# Tuning a minibinder against an FMN-binding domain protein

The target was an FMN-binding domain-containing protein from Lachnospiraceae.

Target sequence: MKRKSFILFLFTAAVLMTACGGKKEKETATAQSYRDGVYSAEAEPEEVGGAISLTITVSEGKITEVQMKNTDRNGKEKDEDYGKTDGKITNPGLYKIAQQSVEATAKFPQLLIEAQTPDRVDAISGATISYRACIKAANEALEQARK

Starting minibinder: SEEEELIIQLEAIFERFESLVEEGKEPPVEDFDVDPSPEEFLGIIRDEELKKVFQSLLEKTEDNPELREEAQEMIREFLRRLLRRLRQ

This is the structural model for those sequences.
């Protein structure tokens, strides 16, 4: 099964505060003017495989809840068994790094709530590839929320 | 299967390796052959914990040419993509 290409996100900062004179205002990351609702998107972490699915709840123009599902290439949610072989920890070092990446990735929902925009979420140590997929899914979900 | 285990194990190793590169703890592989053998990739890993993890994986492939070929292909694709990103 072939992996889909990862789309690189380019953040464009724009200055808010232009008086309206019939010109289109630039959209800014500080506007925080999402439409209220629930939005979902999914992205594949390149080279790690599987999928990261985000469901983002916007209430009163702000992100109030982010749910994440993080699954391996077989569709199994990455839980305490991720990094085992035949249900056992046969390589303790591998198990450690696998679990550390799962735990690091699990921080993304709260970080997104705190930052309110994907471009303000700092990279997560230990999960660089998964972090990029989280950002891609967040941008795709919040694009649906744009006014 | 044994191949599915290899794939998942390499994926975890790649995530750690790229994270270490981003943190400045693994250097960019600028002079590296674009298609290294698994043993050549082992040699560029500086982080001792990750090196040991990858070495254990290589030992599981010693008697399986198909697994070695799969590992080499995955490493090639990973490094090609990583180099492309680092040049950005």
């Amino acid at each position: 099964m072939k992996r889909k290409s990862f789309i690189l996100f380019l953040f464009t900062a724009a200055v808010l505060m232009t008086a309206c004179g019939g010109k289109k205002e630039k959209e800014t990351a500080t506007a925080q003017s999402y439409r209220d609702g629930v939005y979902s998107a999914e992205a594949e972490p390149e080279e790690v495989g599987g999928a990261i699915s985000l469901t983002i709840t916007v209430s009163e123009g702000k992100i109030t809840e982010v749910q994440m599902k993080n699954t391996d290439r077989n569709g199994k949610e990455k839980d305490e068994d991720y990094g085992k072989t035949d249900g056992k920890i046969t390589n303790p070092g591998l198990y450690k790094i696998a679990q550390q990446s799962v735990e690091a990735t699990a921080k993304f929902p709260q970080l997104l709530i705190e930052a309110q925009t994907p471009d303000r979420v700092d990279a997560i140590s230990g999960a660089t590839i998964s972090y990029r997929a989280c950002i891609k899914a967040a941008n795709e979900a919040l694009e649906q929320a744009r006014k | 299967s044994e191949e599915e285990e290899l794939i998942i194990q390499l994926e975890a190793i790649f995530e750690r390796f790229e994270s270490l590169v981003e943190e400045g703890k693994e250097p960019p592989v600028e002079d590296f052959d674009v298609d290294p053998s698994p043993e050549e990739f082992l040699g560029i890993i500086r982080d001792e914990e990750l090196k040991k993890v990858f070495q254990s994986l290589l030992e599981k492939t010693e008697d399986n040419p198909e697994l070695r070929e799969e590992a080499q292909e995955m490493i090639r694709e990973f490094l090609r993509r990583l180099l492309r990103r680092l040049r950005q």

All structures and effects on binding here were computed, and none has been tested by experiment.

## The binder's first helix and its neighbors

Trial 1 made I7T and E15K, and predicted binding deteriorated sharply relative to the starting design, which served as the template. The binder's Glu15 had nestled among target Val48, Ser101, Ala127 and Ile129, hydrogen bonding to the Ile129 and Ser130 backbone and the Ser130 side chain. Lys15 found no lasting partner, Thr7 lost Ile7's contact with target Arg73, and the binder docked differently. Lysine cannot accept hydrogen bonds as a carboxylate does, which may explain part of the loss.

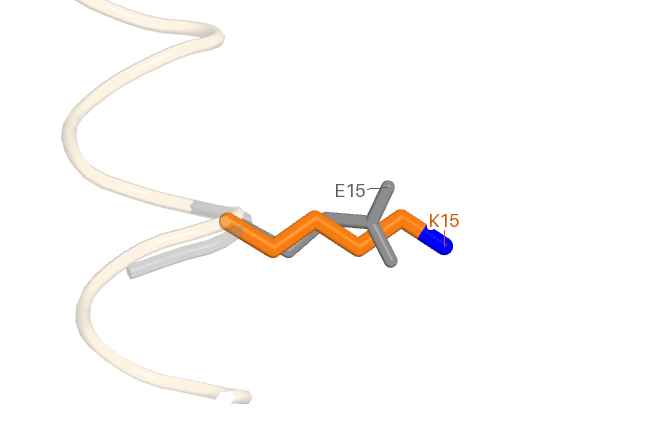
E15K with the old binder laid onto the new pose, in the close-up colors of gray for old side chains, orange for new and blue for target residues (none drawn here). Here and below, any dashes link polar atoms that lie close in one sampled model; only those that persist from model to model count as bonds in the text.

In trial 2's F14L and R16I variant, the modeled interaction was greatly weakened. The binder's Ile16 still touched target Ile97 but could not make Arg16's hydrogen bond to Gln100. Leu14 met target Val48, whereas Phe14 had only grazed Glu47 and Ile129. The binder shifted, and its Glu49 lost a salt bridge to target Lys96.

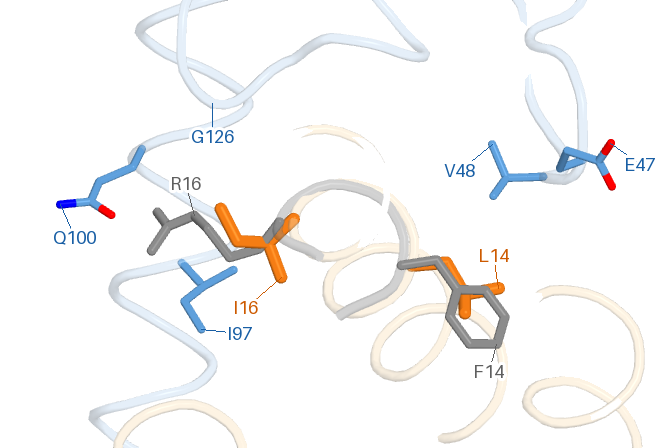
R16I and F14L beside target Glu47, Val48, Ile97 and Gln100.

Once I8M and L50A were made in trial 3, the predicted interaction was badly undermined. The binder's Met8 kept Ile8's contact with target Tyr82 and also reached Gly83 and Leu94, but neighboring Gln9 lost its hydrogen bond to target Thr85. Position 50, in the binder's third helix, skimmed target Ile97 before and after. Alanine there may have loosened the binder's own packing, though the two changes were not separated.

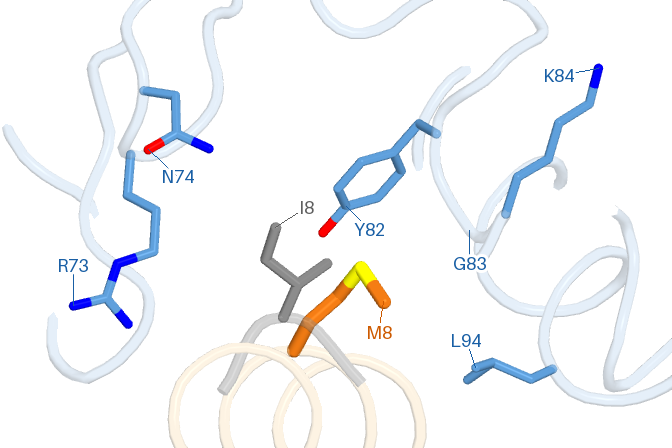
I8M among target Tyr82, Gly83, Lys84 and Leu94.

Versus the template, trial 4's E4A and R85E variant was predicted to be a much weaker binder. In the binder's fourth helix, Arg85 had lain against target Arg132 despite their shared positive charge. Glu85 merely traded this for another like-charge pairing, with target Glu46. Binder position 4 still only brushed target Asn74, and some contacts appeared elsewhere, so the size of the drop is not well explained.

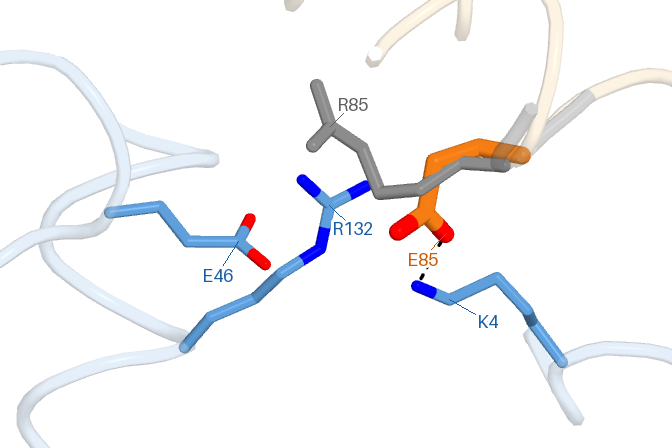
R85E with target Lys4, Glu46 and Arg132.

Trial 5 brought Q9W and E23Y, and computed binding fell steeply. Both original side chains had made hydrogen bonds from the binder's first helix, Gln9 to target Thr85 and Glu23 to target Ser125. Trp9 instead leaned on target Asn91 and Leu94, and Tyr23 rested against Ser125 without bonding. Aromatic bulk seemed a poor substitute for polar pairing with these small loop hydroxyls.

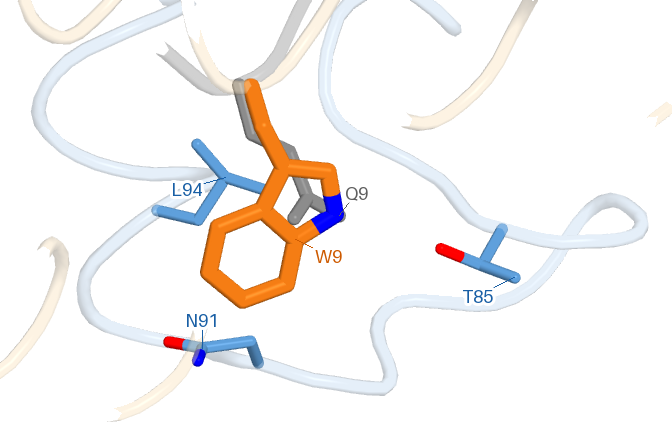
Q9W near target Thr85, Asn91 and Leu94.

In the Q9D and S56E variant of trial 6, the predicted interaction was much weaker. The binder's Asp9 lost Gln9's hold on target Thr85 and Leu94, and Glu56 lost Ser56's faint touch on target Asn91. The binder slid, separating its Glu5 from target Thr85 and its Glu49 from target Lys96. Together with trial 5, this suggested that glutamine's reach and neutral amide suit position 9.

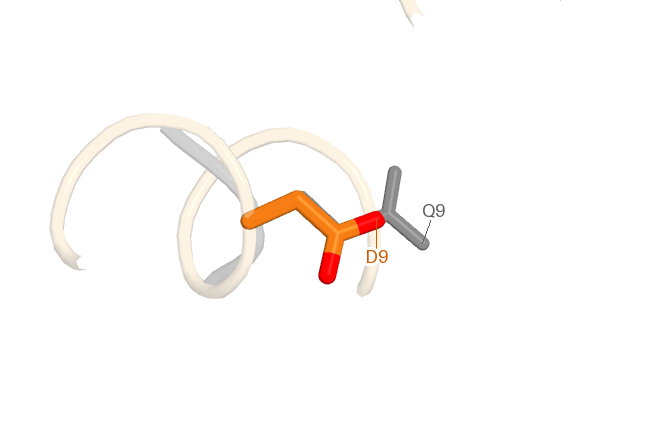
Q9D, with the old binder superimposed on the new pose.

With E15H and R85L in place for trial 7, the modeled interaction was severely undermined. The changes removed the binder carboxylate that had bonded to target Ile129 and Ser130, along with the arginine beside target Arg132. The variant could not be placed reliably on the target, so its new contacts are unknown.

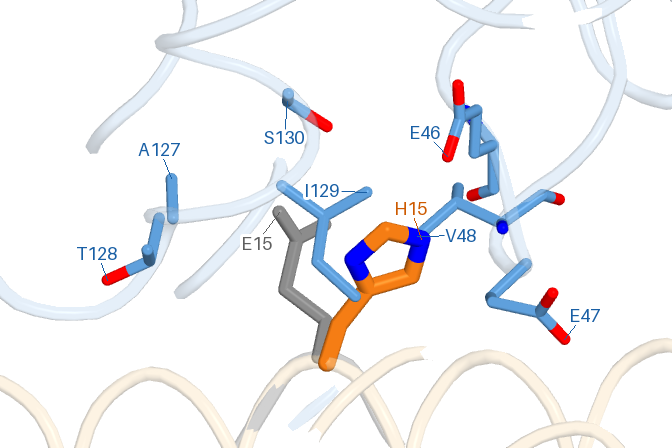
E15H overlaid on the earlier pose, with target Val48, Ala127, Ile129 and Ser130.

Trial 8's E5S and E18L variant was expected to bind far more weakly than the template. The binder's Ser5 stayed against target Thr85 and removed a negative charge near Asp86. Leu18 touched target Glu47 and Ile129 but gave up Glu18's salt bridge to Arg132. Binder Glu15 and Ser19 also lost hydrogen bonds to the target backbone at Ile129 and Ala127, respectively. Fraying this polar network may have outweighed any relief from repulsion.

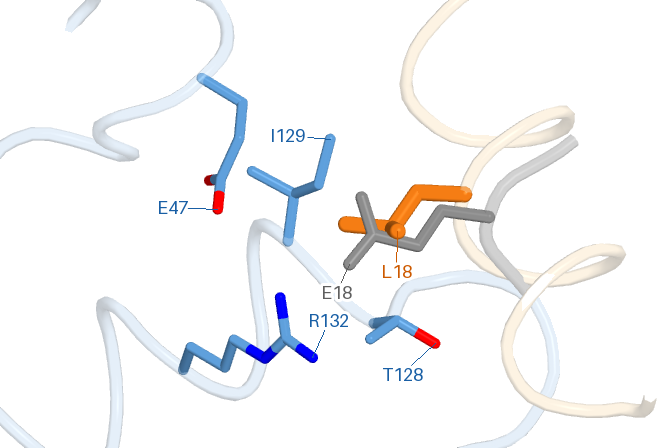
E18L alongside target Glu47, Thr128, Ile129 and Arg132.

Trial 9 combined E5Y and I8H, and predicted binding deteriorated greatly. The binder's Glu5 and Ile8 had rested on target Thr85 and Tyr82, respectively. Neither replacement held a consistent contact, and the binder took up another orientation. The new rings may have fitted poorly against this target loop.

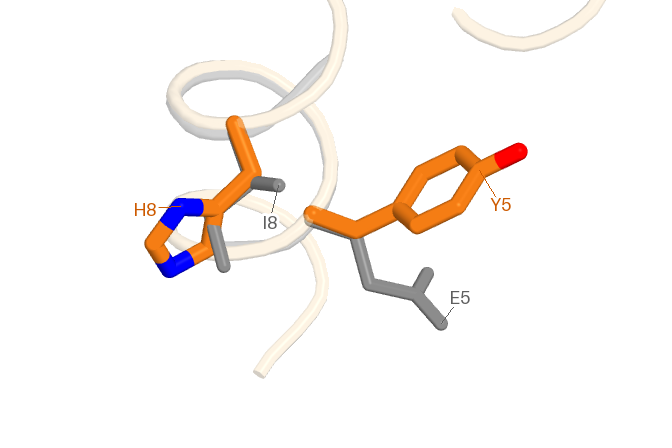
E5Y and I8H, with the old binder aligned to the new pose.

In trial 10's F78N and R85Y variant, the computed interaction was weakened substantially. Both changes sat in the binder's fourth helix. Asn78 retained only a trace of Phe78's contact with target Glu47, while Tyr85 stayed against target Arg132 without the charge repulsion. Losing the phenyl ring may have mattered, but these modest contact changes do not fully explain the result. The starting design remained the template.

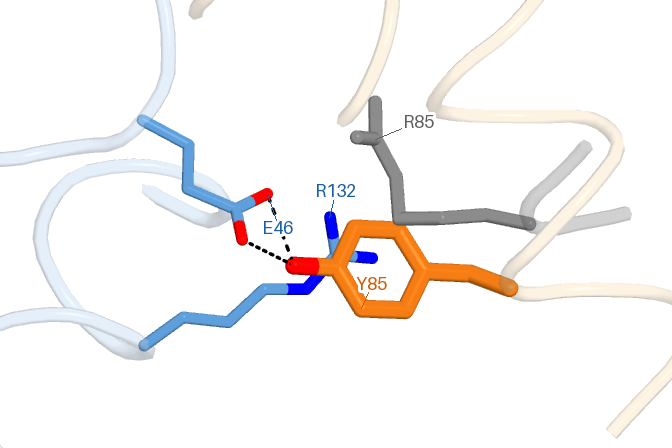
R85Y with target Glu46 and Arg132.

## The target loops around Arg73 and Tyr82, and the Arg132 patch

Once I7N and E18D were made in trial 11, the predicted interaction was strengthened. The binder's shorter Asp18 kept Glu18's contact with target Ile129 and its salt bridge to Arg132. It also added a hydrogen bond to target Thr128, despite lying near the negative Glu47. Asn7 touched target Arg73, as Ile7 had.

Nearby, binder Glu4 engaged target Asn74 and binder Ile8 reached target Asp72, although binder Glu11 lost its salt bridge to Arg73. The Thr128 bond plausibly helped, but neither change was tested alone. Both were carried forward as the new template.

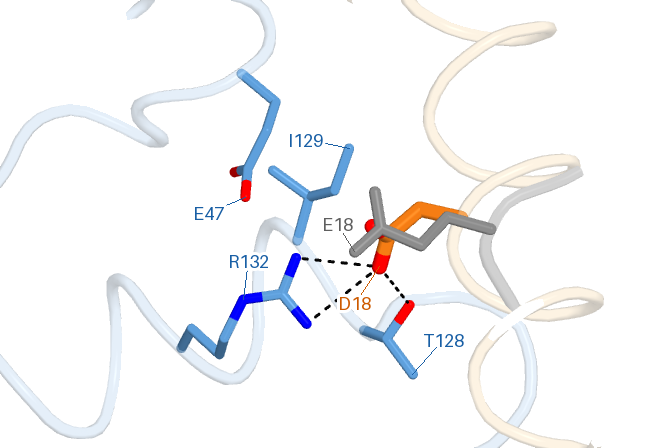
E18D alongside target Glu47, Thr128, Ile129 and Arg132.

Versus this template, trial 12's I8K and E11S variant was predicted to be far weaker. The binder's Ile8 had fitted against target Asp72, Asn74 and Tyr82, while Glu11's contacts included a salt bridge to target Lys78 and a hydrogen bond to Tyr82. Neither Lys8 nor Ser11 stayed in touch with the target, and the binder settled differently. Removing a hydrophobic contact and an acid together probably cost it its footing on these loops.

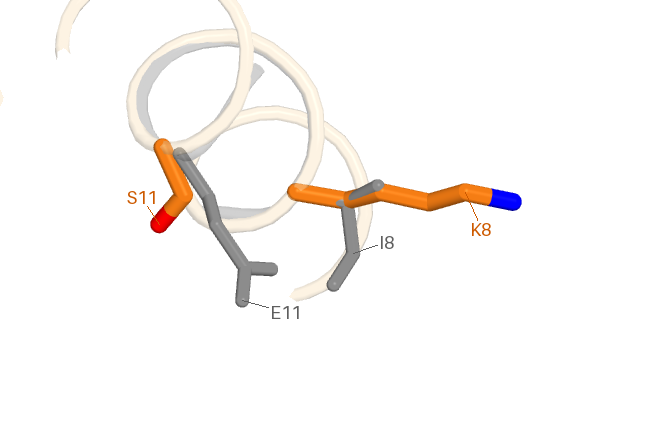
E11S and I8K, with the old binder laid onto the new pose.

## The target surface around Asn91, Leu94 and Ala98

Trial 13 put L57P and K60V into the binder's third helix, and modeled binding declined. Val60 could not reproduce Lys60's hydrogen bond to the backbone of target Thr90. Pro57 grazed target Asn91 as leucine had, though proline may have strained the helix. Farther away, binder Glu4 and Ile8 lost contact with target Asn74.

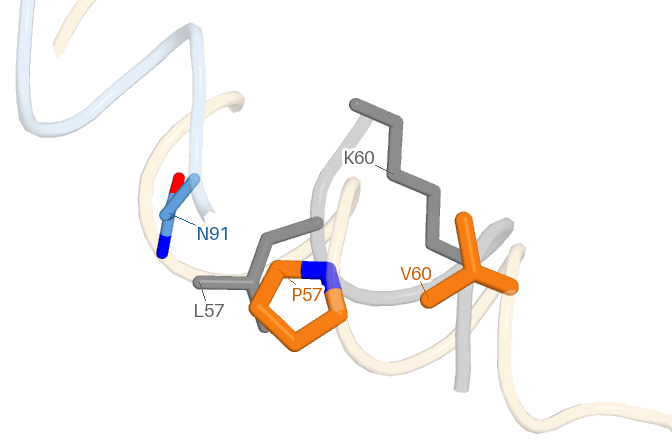
K60V and L57P with target Asn91, the old binder laid onto the new pose.

In the I8R and A12E variant of trial 14, the predicted interaction was greatly weakened. The binder's Ala12 had sat against target Ala98, and its Ile8 against target Asp72, Asn74 and Tyr82. Neither replacement kept a stable contact, and the binding arrangement changed. A meeting of alanines probably leaves little room for a long, charged side chain.

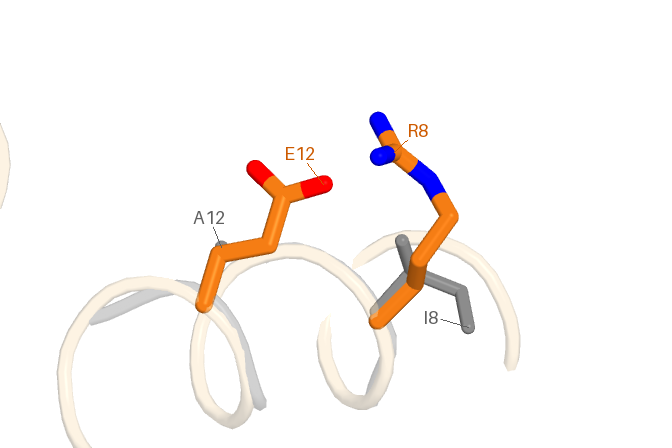
I8R and A12E, with the old binder superimposed on the new pose.

## The target segment from Ser125 to Arg132

After I13T and E15V were introduced in trial 15, the computed interaction was severely undermined. The binder's Ile13 had touched target Leu94, and its Glu15 had bonded to target Ile129 and Ser130. No dependable placement emerged for the variant. Those target backbone groups lie near the start of a helix, where exposed amides welcome a carboxylate, which could explain why lysine, histidine and valine at position 15 all accompanied large losses.

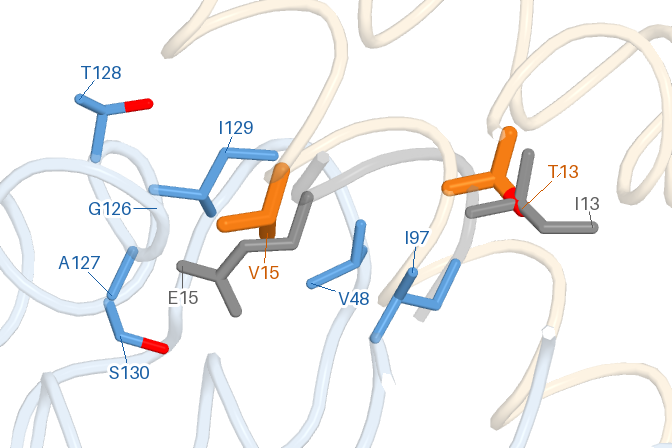
E15V and I13T overlaid on the earlier pose, with target Ile97, Ala127, Ile129 and Ser130.

Trial 16's E22D and E23P variant was expected to be a much weaker binder than the template. The binder's Glu22 had rested on target Thr128 and formed a salt bridge with Arg132, while Glu23 had hydrogen bonded to target Ser125. The variant's position was too uncertain to assign contacts. A shorter reach at 22 or a helix distorted by proline could each have contributed.

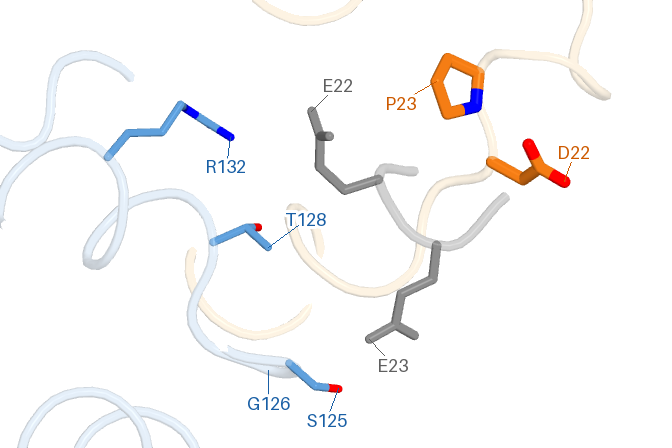
E22D and E23P overlaid on the earlier pose, with target Ser125, Gly126, Thr128 and Arg132.

## The target loop at Val48 and Gly49

Trial 17 paired E5S with F14M, and predicted binding deteriorated sharply. The binder's Met14 touched target Val48, as Phe14 did in this template, and Ser5 hydrogen bonded to target Thr85, where Glu5 had simply rested. These local changes hardly explain the drop. The losses lay elsewhere: binder Glu4's backbone bond and Ile8's contact with target Asn74 disappeared, as did binder Glu11's contact with target Asp72.

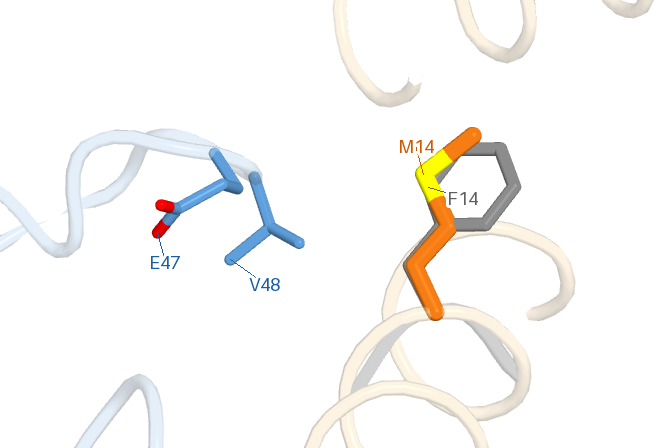
F14M next to target Glu47 and Val48.

In trial 18's E11D and V53S variant, the modeled interaction was strengthened. The binder's Asp11 stayed against target Val48 but exchanged Glu11's links to target Lys78 and Tyr82 for a salt bridge to Arg73 and a hydrogen bond to the Gly49 backbone. In the third helix, Ser53 kept Val53's contacts with target Gly93 and Leu94, added a hydrogen bond to the Leu94 backbone, and bonded through its own backbone to target Asn91.

Binder Gln9 also gained a bond to the backbone of target Lys84, while some contacts lapsed, including binder Glu15's with target Ser101. Small polar side chains may have matched the target's exposed backbone better, though the credit cannot be divided between them. Both changes were kept.

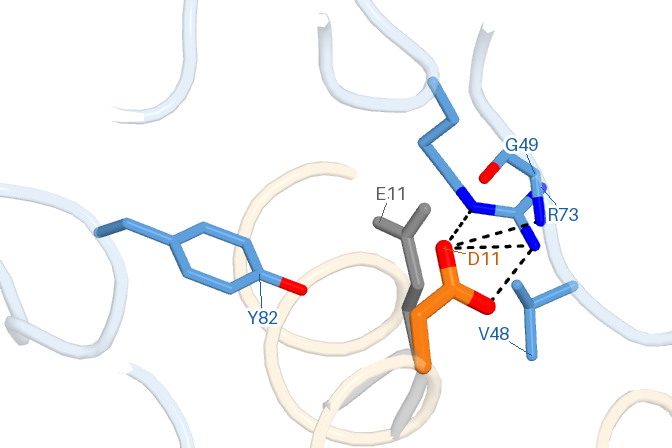
E11D with target Val48, Gly49, Arg73 and Tyr82, the old binder laid onto the new pose.

## The whole interface

The best design by prediction carried I7N, E11D, E18D and V53S.

Final sequence: SEEEELNIQLDAIFERFDSLVEEGKEPPVEDFDVDPSPEEFLGIIRDEELKKSFQSLLEKTEDNPELREEAQEMIREFLRRLLRRLRQ

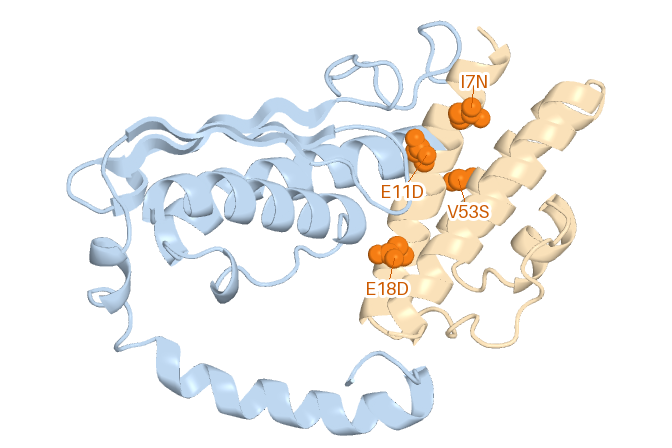
The final complex, with the target pale blue, the binder pale orange and the side chains that differ from the start as orange spheres.

The predictions favored a binder whose first helix presents a polar face to the target segment from Ser125 to Arg132. Because changes always came in pairs, the preference at each position is an inference. The most consistent was glutamate at binder position 15, bonding to target Ile129 and Ser130. Around it, the favored design had a short acid at 18 for target Thr128 and Arg132, a small hydroxyl at 19 for target Ala127 and Thr128, and glutamates at 22 and 23 for target Arg132 and Ser125.

Along the rest of that helix, the models favored hydrophobic Ile8 against target Tyr82, Gln9's amide at target Thr85, Asp11 between target Gly49 and Arg73, small Ala12 against target Ala98, and Arg16 reaching target Gln100. Asparagine was accommodated at 7. Support came from the binder's Ser53 beside target Gly93 and Leu94, its Glu49 paired with target Lys96, and its Phe14 and Phe78 against target Val48 and Glu47, respectively.

The predictions argued against removing the acid at binder positions 11, 15 or 18, putting charges at 8 or 12, replacing hydrogen-bonding side chains with aromatics, and placing proline in the helices. No variant that removed the like charge at binder position 5 or 85 came out ahead. What they favored were compact polar replacements that kept the central contacts and added hydrogen bonds.